Shaping an antibody against a bacterial glycosyltransferase

The binder covers a patch of a glycosyltransferase from Thermodesulfobacteriota where helices, strands and loops meet, mixing charged, polar and hydrophobic side chains. All structures and outcomes here come from computation, and none from experiment.

Target sequence: MPSFQKLVILFTRYPQAGKCKTRLIPALGKDRAMMVYKELVSHILKRLDTFIASTSNTDLTIFFTGGSEQSMQEWLGHDYICEQQQGKDLGERMAMALIFGLNRKQDTLLIGSDCPGIDAAILKEGFQALQNNDLVIGPAHDGGYYLIGITGTLNPTLCSQLFTNIPWGSSIVYSETIALTEKLGLRTHILKKLHDIDTEEDLHYFYHRPHPQ

Starting antibody Fv: VH: EVQLQESGPSLVKPSQTLSLTCSVTGDSSTKARYSWIRKFPGNKLEYMGYILFHGVTGYHPSLKSRISITRDTSKNQYYLQLNSVTTEDTATYYCARNMLKYWGQGTSVTVSS VL: DIVLTQSPATLSVTPGDSVSLSCRASQSVFNKLHWYQQKSHESPRLLIKYATRLESGIPSRFSGSGSGTDFTLSINSVETEDFGMYFCQQFFTSQLTFGGGTKLEIK

Structure prediction before any mutation:
Amino acid sequence: MPSFQKLVILFTRYPQAGKCKTRLIPALGKDRAMMVYKELVSHILKRLDTFIASTSNTDLTIFFTGGSEQSMQEWLGHDYICEQQQGKDLGERMAMALIFGLNRKQDTLLIGSDCPGIDAAILKEGFQALQNNDLVIGPAHDGGYYLIGITGTLNPTLCSQLFTNIPWGSSIVYSETIALTEKLGLRTHILKKLHDIDTEEDLHYFYHRPHPQ
Amino acid sequence: EVQLQESGPSLVKPSQTLSLTCSVTGDSSTKARYSWIRKFPGNKLEYMGYILFHGVTGYHPSLKSRISITRDTSKNQYYLQLNSVTTEDTATYYCARNMLKYWGQGTSVTVSS
Amino acid sequence: DIVLTQSPATLSVTPGDSVSLSCRASQSVFNKLHWYQQKSHESPRLLIKYATRLESGIPSRFSGSGSGTDFTLSINSVETEDFGMYFCQQFFTSQLTFGGGTKLEIK
């Protein structure tokens, strides 16, 4: 019977001028680049909160780096559950965050902070896909992914292997990950592709949208 | 510093709508979650639902068909509406903030004919 | 719903005694558990957050321990102002739940 919880993980970096959205710094300066990052996180959090409110047994945990629990609370308030990212590189940090969900037997969606197009429909499709798949992935236009999710019964060793020897930061991250899922025999569902906000040219995908509610 | 105060009727007839107000002073931060909790006779506490800083609401599934939580940010007030009440809704009602760190003093509501 | 079972239901003690109150969760809530005190005709007061962290302004005679499914609130040398109800509360899920409470009363 349903003691399972669904888990949404938001990966974040505590905002610091000079350390977030660095490809925007030449065009906007470090302070405005940091503000773009903050606005993206706020936008995405509102959409995640809307999804959480519309479902039962779904939790949200923010996994952060670059700050402390206190600094995250000063930024986002005291109403979010925050955990520190653990691991030496992005792959290890994502694997450990997903294993956090596996230890709880939770179907888990891990989501980045770069794609403002994430919404409740994508999240619902993602969790529905995990009923019949091991893995779900949402590709980003930059050649990475904005979402990776696993069923709560996935073998933790297979979960860790998904993030081994991936060329993080490159335009082939998604294709290398897909090749790896095929090698590992994982049933994988693909969500629609979303635009990430990384360069000045990307800004219109966020700032030319209708005003959020 | 933050202070919360519940107000509303102390007696409501069955089948009517219970309407309560939470008035907030001392801090108008827009990042806080506001919640309604009730305590039944016999000391059982029930979390009824919440409203987030951007206006999203969430409700206990057993109340979902009859509950509404709203706000007026210009008055710094938060409202609970519970439709079609029965004697089982007799309780002390609290509003709370910051993952239940700050609580109002509570208001006692009796549902009786 | 995650059920929190508190024991004992009532604990009668003399001021100066040290006591432990138990809270058991029906499934793991990790460290996502708070402890509250509620005195007669007052609202609940947060004592311990995240199972073990003492809230600002709470006397150091209060402490919390445990994780997962088993949690303990300890009071070292009970004082007369400590008598009242104590509740645990989980926030691991958005459907927050409370324990049934332990009444701490004077012997």

Binder residues are marked HC (heavy chain) or LC (light chain) and numbered sequentially along each chain. Unmarked residues belong to the target. Each mutant is made from, and compared with, the best design so far.

What does changing LC lysine 32 to arginine, in CDR-L1, do?

Result: The modelled interaction gets much stronger, and this becomes the best design so far. The lysine rests against Ile81 and forms a salt bridge with Glu83. Arginine keeps the Ile81 contact but pairs with Asp59 and hydrogen-bonds to Thr61. Its broad guanidinium group probably suits these polar strand residues, although it too lies near the positive Arg104.

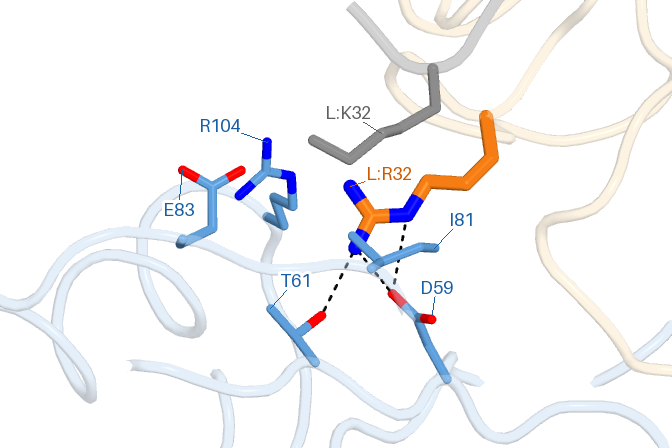
LC lysine 32 to arginine, with the old side chain gray, the new one orange, and target residues Asp59, Thr61, Ile81, Glu83 and Arg104 blue. The close-ups each come from a single predicted structure, whose polar contacts are dashed; the discussion ignores those that don't recur across predictions.

What about HC arginine 33 to alanine, in CDR-H1, with LC phenylalanine 30 to leucine, in CDR-L1?

Result: The pair is predicted to be severely damaging and is dropped. HC Arg33 had lain against Asp79, bonding to it through its backbone, while LC Phe30 touched Gln5, Arg104 and Gln106. The mutant cannot be placed reliably on the target. Both substitutions remove packing surface, and either could be responsible.

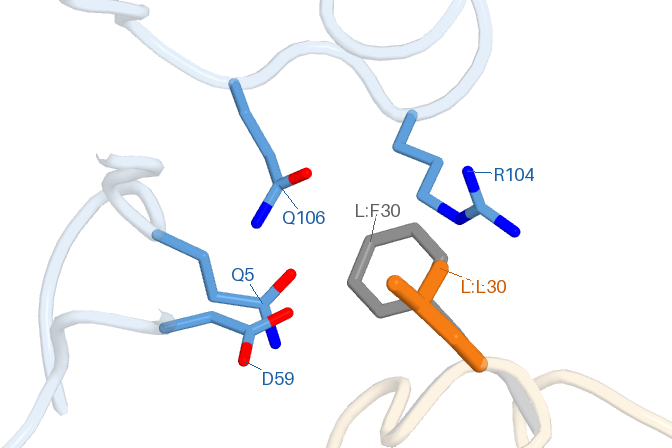
LC phenylalanine 30 to leucine, overlaid on the earlier pose, with Gln5, Asp59, Arg104 and Gln106.

How does HC arginine 33 to lysine fare alongside two CDR-L3 substitutions, LC phenylalanine 92 to serine and LC glutamine 95 to asparagine?

Result: Together they are predicted to be advantageous, and all are kept. HC Lys33 preserves the Asp79 contacts. LC Ser92 gives up the ring's packing on Gln5 and Asp59 and makes a backbone hydrogen bond to Arg104. LC Asn95 settles against Ser56, which glutamine only grazed, and LC Ser94 gains a bond to the Thr55 backbone, though LC Arg32 loses Asp59 and Thr61. Smaller side chains may seat CDR-L3 better, but the credit is shared.

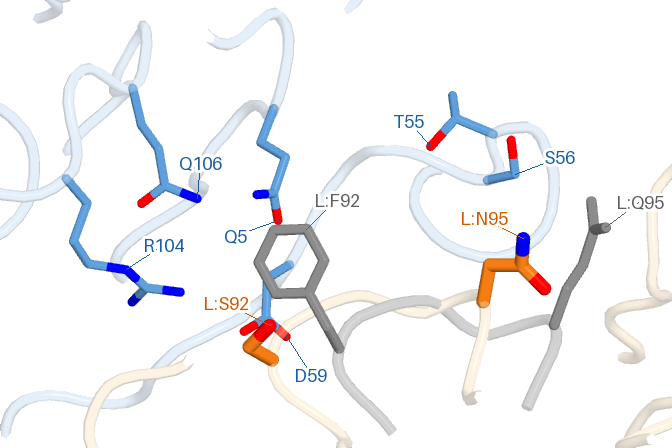
LC phenylalanine 92 to serine and LC glutamine 95 to asparagine, with Gln5, Thr55, Ser56, Asp59 and Arg104.

What follows from HC alanine 32 to proline, in CDR-H1, plus LC phenylalanine 30 to tyrosine and LC serine 92 to phenylalanine?

Result: The modelled interaction is about unchanged, so none is adopted. Proline, like alanine, only brushes Asp79. LC Tyr30 loses the Arg104 contact, while LC Phe92 trades its bond to Arg104 for packing on Gln5 and Gln106. Gains and losses may cancel.

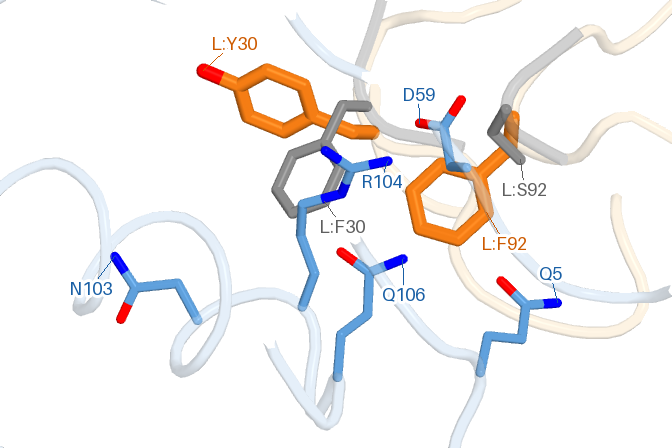
LC serine 92 to phenylalanine and LC phenylalanine 30 to tyrosine, with Gln5, Asp59, Arg104 and Gln106.

How does CDR-H2 take HC tyrosine 50 to phenylalanine with HC glycine 58 to arginine?

Result: These are predicted to be tolerated, without benefit, and are not kept. Faint contacts with Ile52 and Ala53 give way to HC Arg58 reaching Ser56 and the Thr55 backbone, while HC Phe50 has no lasting partner. The binder shifts, so that LC Ser94 and LC Asn95 lose those same target residues and LC Ile2, LC Gln27 and LC Ser28 meet Ser3. This looks like an even exchange.

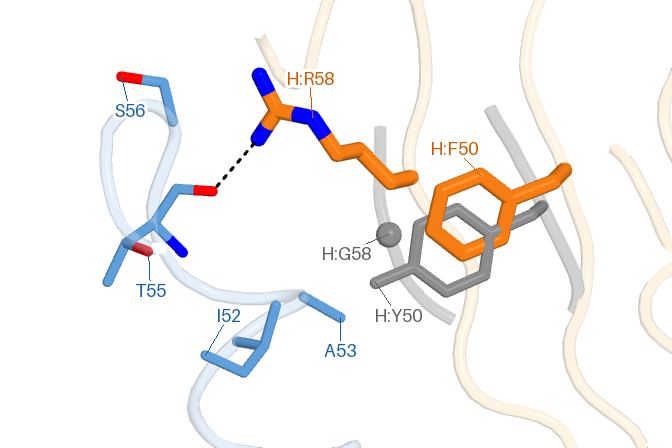
HC glycine 58 to arginine and HC tyrosine 50 to phenylalanine, with Ile52, Ala53, Thr55 and Ser56.

What happens with HC histidine 54 to tryptophan, also in CDR-H2?

Result: Predicted binding stays level, and histidine remains. Both rings lie against Lys46 and Asp49 on a helix and hydrogen-bond to Asp49, as a ring NH can. Tryptophan also reaches Leu45, to no evident advantage.

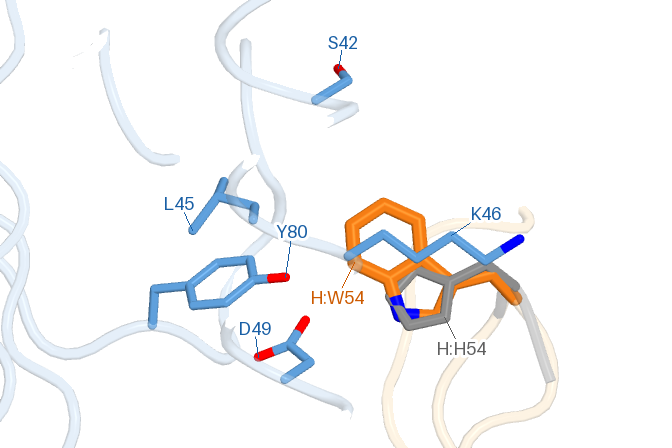
HC histidine 54 to tryptophan, with Leu45, Lys46 and Asp49.

What comes of combining HC lysine 33 to histidine, HC methionine 99 to serine in CDR-H3, and LC arginine 32 to lysine?

Result: The modelled interaction gets far weaker, and the set is discarded. HC Lys33 and HC Met99 had both packed and bonded against Asp79, the methionine also touching His78, while LC Arg32 engaged Ile81 and Glu83. No dependable arrangement emerges for the mutant. It shortens both side chains at Asp79 and undoes the first substitution, so the cause cannot be singled out.

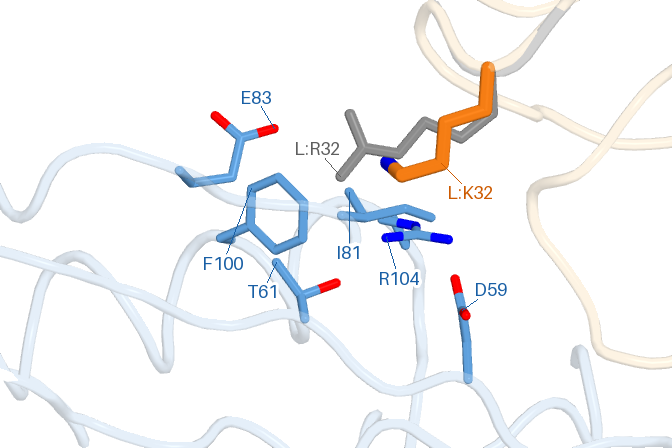
LC arginine 32 to lysine, overlaid on the earlier pose, with Asp59, Thr61, Ile81, Glu83 and Arg104.

What is the effect of HC valine 56 to phenylalanine with HC threonine 57 to lysine, in CDR-H2?

Result: Heavy damage is predicted, and neither is retained. The valine had nestled against Asp49 and Thr50, with the threonine just skimming Ala53. The mutant's position is uncertain. A bulky ring or a new charge might disturb the fit against this helix.

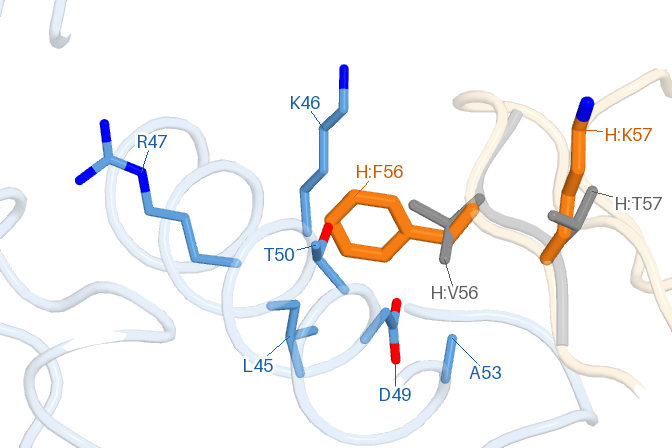
HC valine 56 to phenylalanine and HC threonine 57 to lysine, overlaid on the earlier pose, with Lys46, Asp49, Thr50 and Ala53.

And HC valine 56 to leucine alone?

Result: This is predicted to be very damaging, so valine stays. Its packing on Asp49 and Thr50 is replaced by no trustworthy binding mode. Leucine is also hydrophobic, but longer and branched farther out, which suggests that compact shape matters here. That would fit the phenylalanine mutant too.

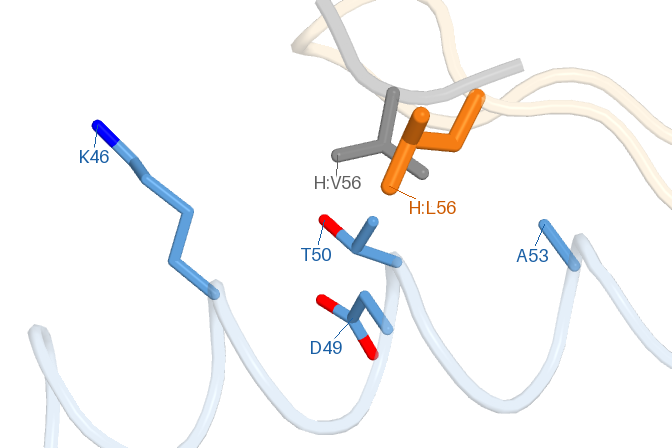
HC valine 56 to leucine, with Lys46, Asp49, Thr50 and Ala53.

How does HC histidine 54 to tyrosine compare?

Result: The modelled interaction gets weaker, and histidine is retained. Tyrosine keeps the Lys46 and Asp49 contacts, hydrogen bond included, but LC Ser94 and LC Asn95 let go of Thr55 and Ser56. Size alone is an unlikely cause, since tryptophan is tolerated. Bonding through a hydroxyl instead of a ring NH may seat the binder differently.

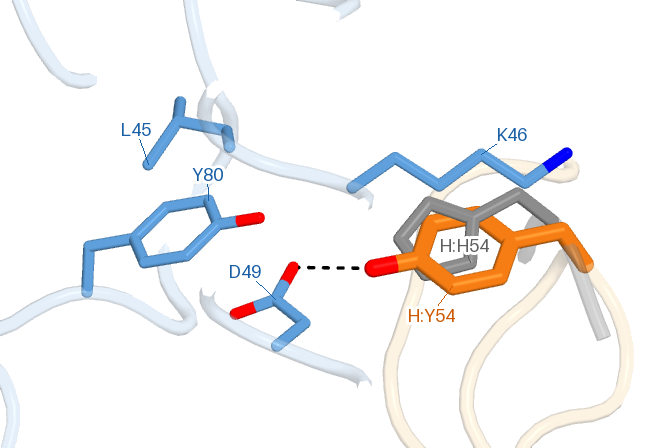
HC histidine 54 to tyrosine, with Leu45, Lys46, Asp49 and Tyr80.

What does HC tyrosine 50 to lysine bring?

Result: Predicted binding falls sharply, and the tyrosine stays. It had only grazed Ile52 and Ala53, and lysine finds no consistent partner, while HC Lys33 gains contacts with Tyr80 and the Asp79 backbone. These contacts do not explain the drop. As phenylalanine is tolerated in an earlier pair, the ring may support the antibody's own structure.

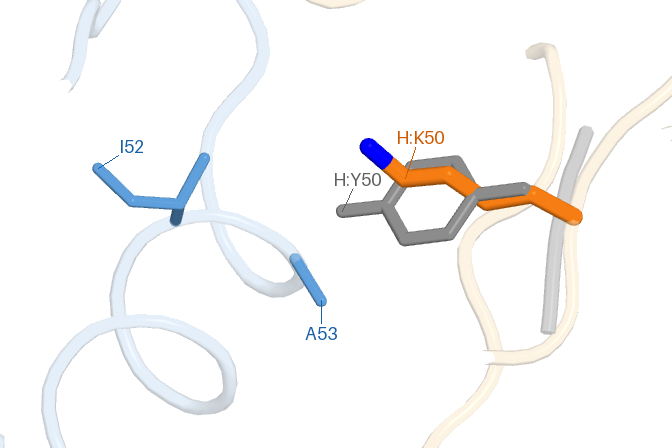
HC tyrosine 50 to lysine, with Ile52 and Ala53.

What about HC alanine 32 to lysine?

Result: The substitution is predicted to be strongly damaging and is left behind. Alanine brushes Asp79, and lysine merely brushes His78 as well, forming no salt bridge. The LC contacts with Thr55 and Ser56 disappear. With proline tolerated in an earlier combination, this position may need a compact, uncharged residue.

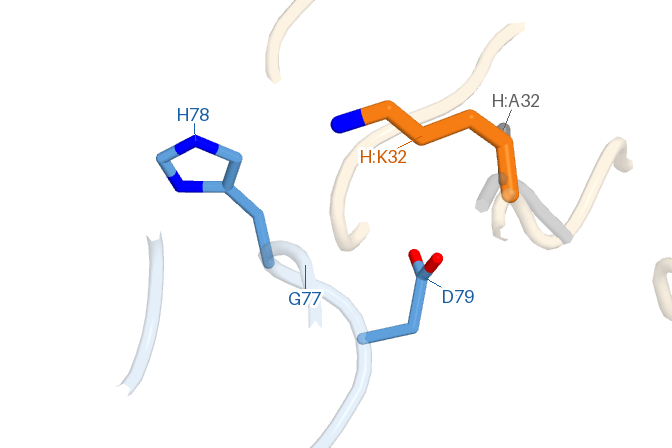
HC alanine 32 to lysine, with Gly77, His78 and Asp79.

How does HC asparagine 98 to aspartate, in CDR-H3, turn out?

Result: The modelled interaction gets stronger, giving a new best design so far. Both side chains lie against His78, and aspartate adds a negative charge near Asp79, normally a drawback. It may interact favorably with the histidine or steady its own loop, but the contacts leave the gain unexplained.

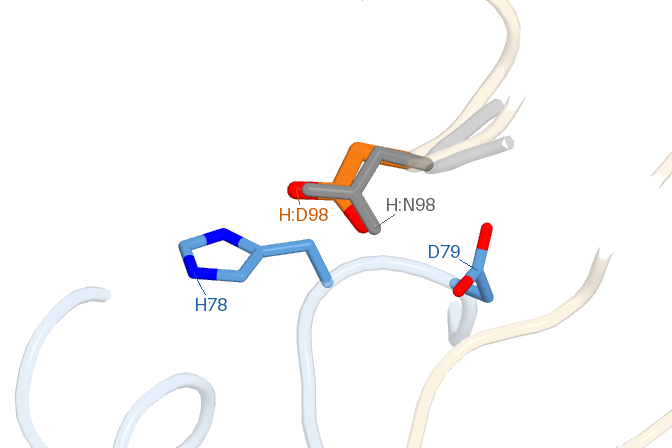
HC asparagine 98 to aspartate, with His78 and Asp79.

What happens with HC lysine 33 to arginine and LC tyrosine 50 to phenylalanine, the latter in CDR-L2?

Result: This pair is predicted to be damaging and is set aside. Arginine makes the same Asp79 contacts as lysine, and LC Phe50 packs more fully on Ile81 than tyrosine did. Nothing there accounts for the loss, and either substitution could cause it.

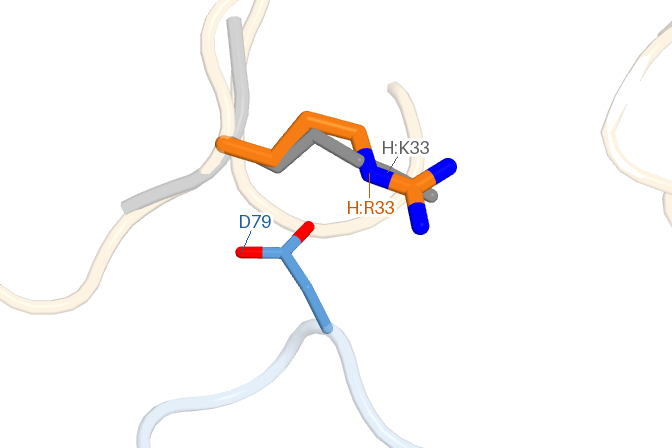
HC lysine 33 to arginine, with Asp79.

How about HC phenylalanine 53 to tyrosine, in CDR-H2, with LC serine 92 to methionine?

Result: The modelled interaction weakens greatly, so both are rejected. HC Tyr53 skims Tyr80, as phenylalanine did, and also Ser42. LC Met92 reaches Phe100 and Arg104, whereas serine lightly touched Gln5 and Asp59. The added hydroxyl or the longer side chain may fit poorly despite the extra contact.

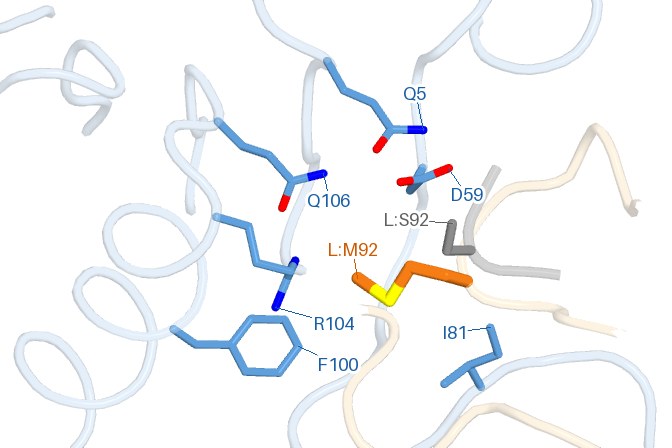
LC serine 92 to methionine, with Gln5, Asp59, Phe100 and Arg104.

What does LC serine 92 to phenylalanine do by itself?

Result: It is predicted to be damaging, and serine stays. The ring packs on Gln5, which serine only grazed, but LC Thr93 loses Gln5 and HC Lys31 loses its bond to the Trp75 backbone. Bulk here may nudge the binder out of place. The cost seems to depend on context, since an earlier combination tolerates this substitution.

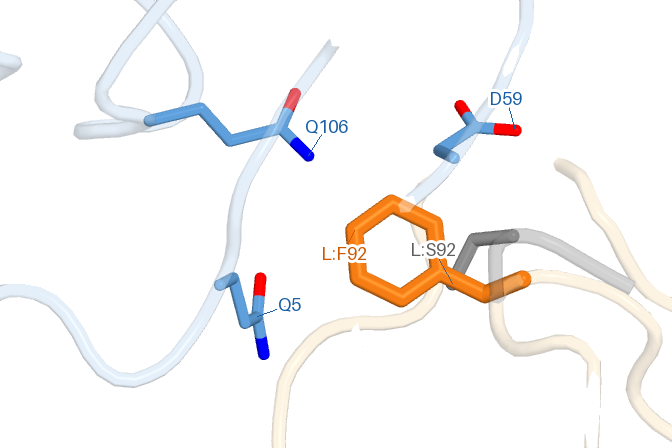
LC serine 92 to phenylalanine, with Gln5, Asp59 and Gln106.

What comes of HC threonine 57 to isoleucine with HC glycine 58 to alanine?

Result: The pair is predicted to be advantageous and is carried forward. Both original residues scarcely reach Ala53. Isoleucine is no different, but alanine now packs against it. The added methyl plausibly suits this small hydrophobic spot, although neither substitution is tested alone.

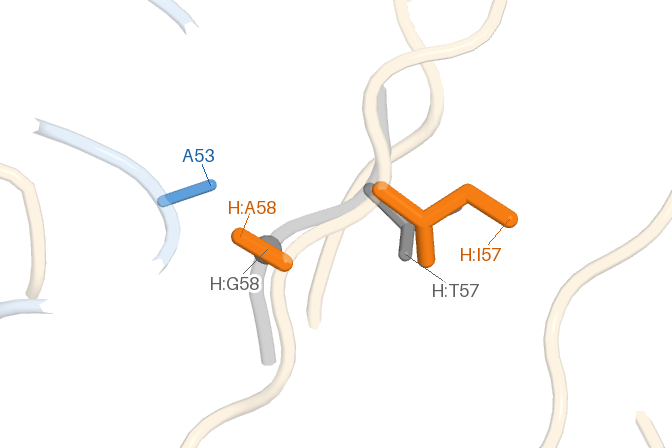
HC glycine 58 to alanine and HC threonine 57 to isoleucine, with Ala53.

That mutant is the best overall, predicted to bind far better than the start and with a confidently modelled interface. It carries HC Lys33, HC Ile57, HC Ala58, HC Asp98, LC Arg32, LC Ser92 and LC Asn95.

Final sequence: VH: EVQLQESGPSLVKPSQTLSLTCSVTGDSSTKAKYSWIRKFPGNKLEYMGYILFHGVIAYHPSLKSRISITRDTSKNQYYLQLNSVTTEDTATYYCARDMLKYWGQGTSVTVSS VL: DIVLTQSPATLSVTPGDSVSLSCRASQSVFNRLHWYQQKSHESPRLLIKYATRLESGIPSRFSGSGSGTDFTLSINSVETEDFGMYFCQQFSTSNLTFGGGTKLEIK

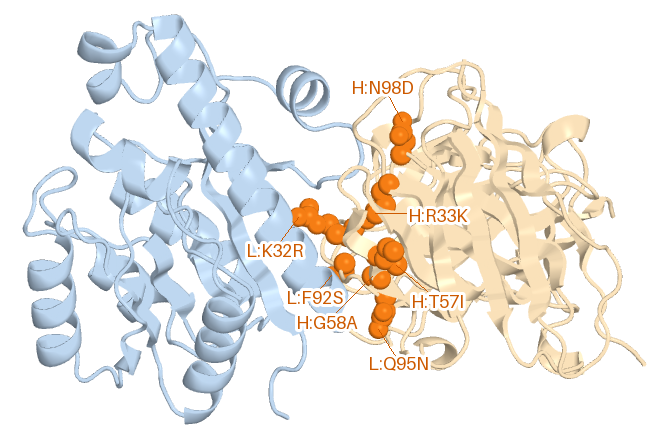
The final complex, with the target pale blue, the binder pale orange and side chains that differ from the start as orange spheres.

What does this target want from a binder?

Along the helix bearing Lys46, Asp49, Thr50 and Ala53, the predictions favor a close fit: a hydrogen-bonding histidine or tryptophan at HC 54, valine at HC 56, and isoleucine with alanine at HC 57 and 58. At His78 and Asp79, they favor aspartate at HC 98, with HC Lys33 and HC Met99 supplying packing and backbone bonds.

On the strands, they favor arginine at LC 32, which finally touches Thr61, Ile81 and Glu83. LC Phe30 covers Phe100 and Arg104, LC Phe91 rests on Ile81, and LC Arg53 pairs with Glu69, though none is varied alone. Small polar residues suit CDR-L3, where LC Ser92 bonds to Gln5 and LC Asn95 meets Ser56.

The predictions disfavor larger residues at HC 56, tyrosine at HC 54, lysine at HC 32 or HC 50 and, in most settings tried, bulk at LC 92. Extra contact is no guarantee of a predicted gain, and residues that hardly meet the target can still matter greatly.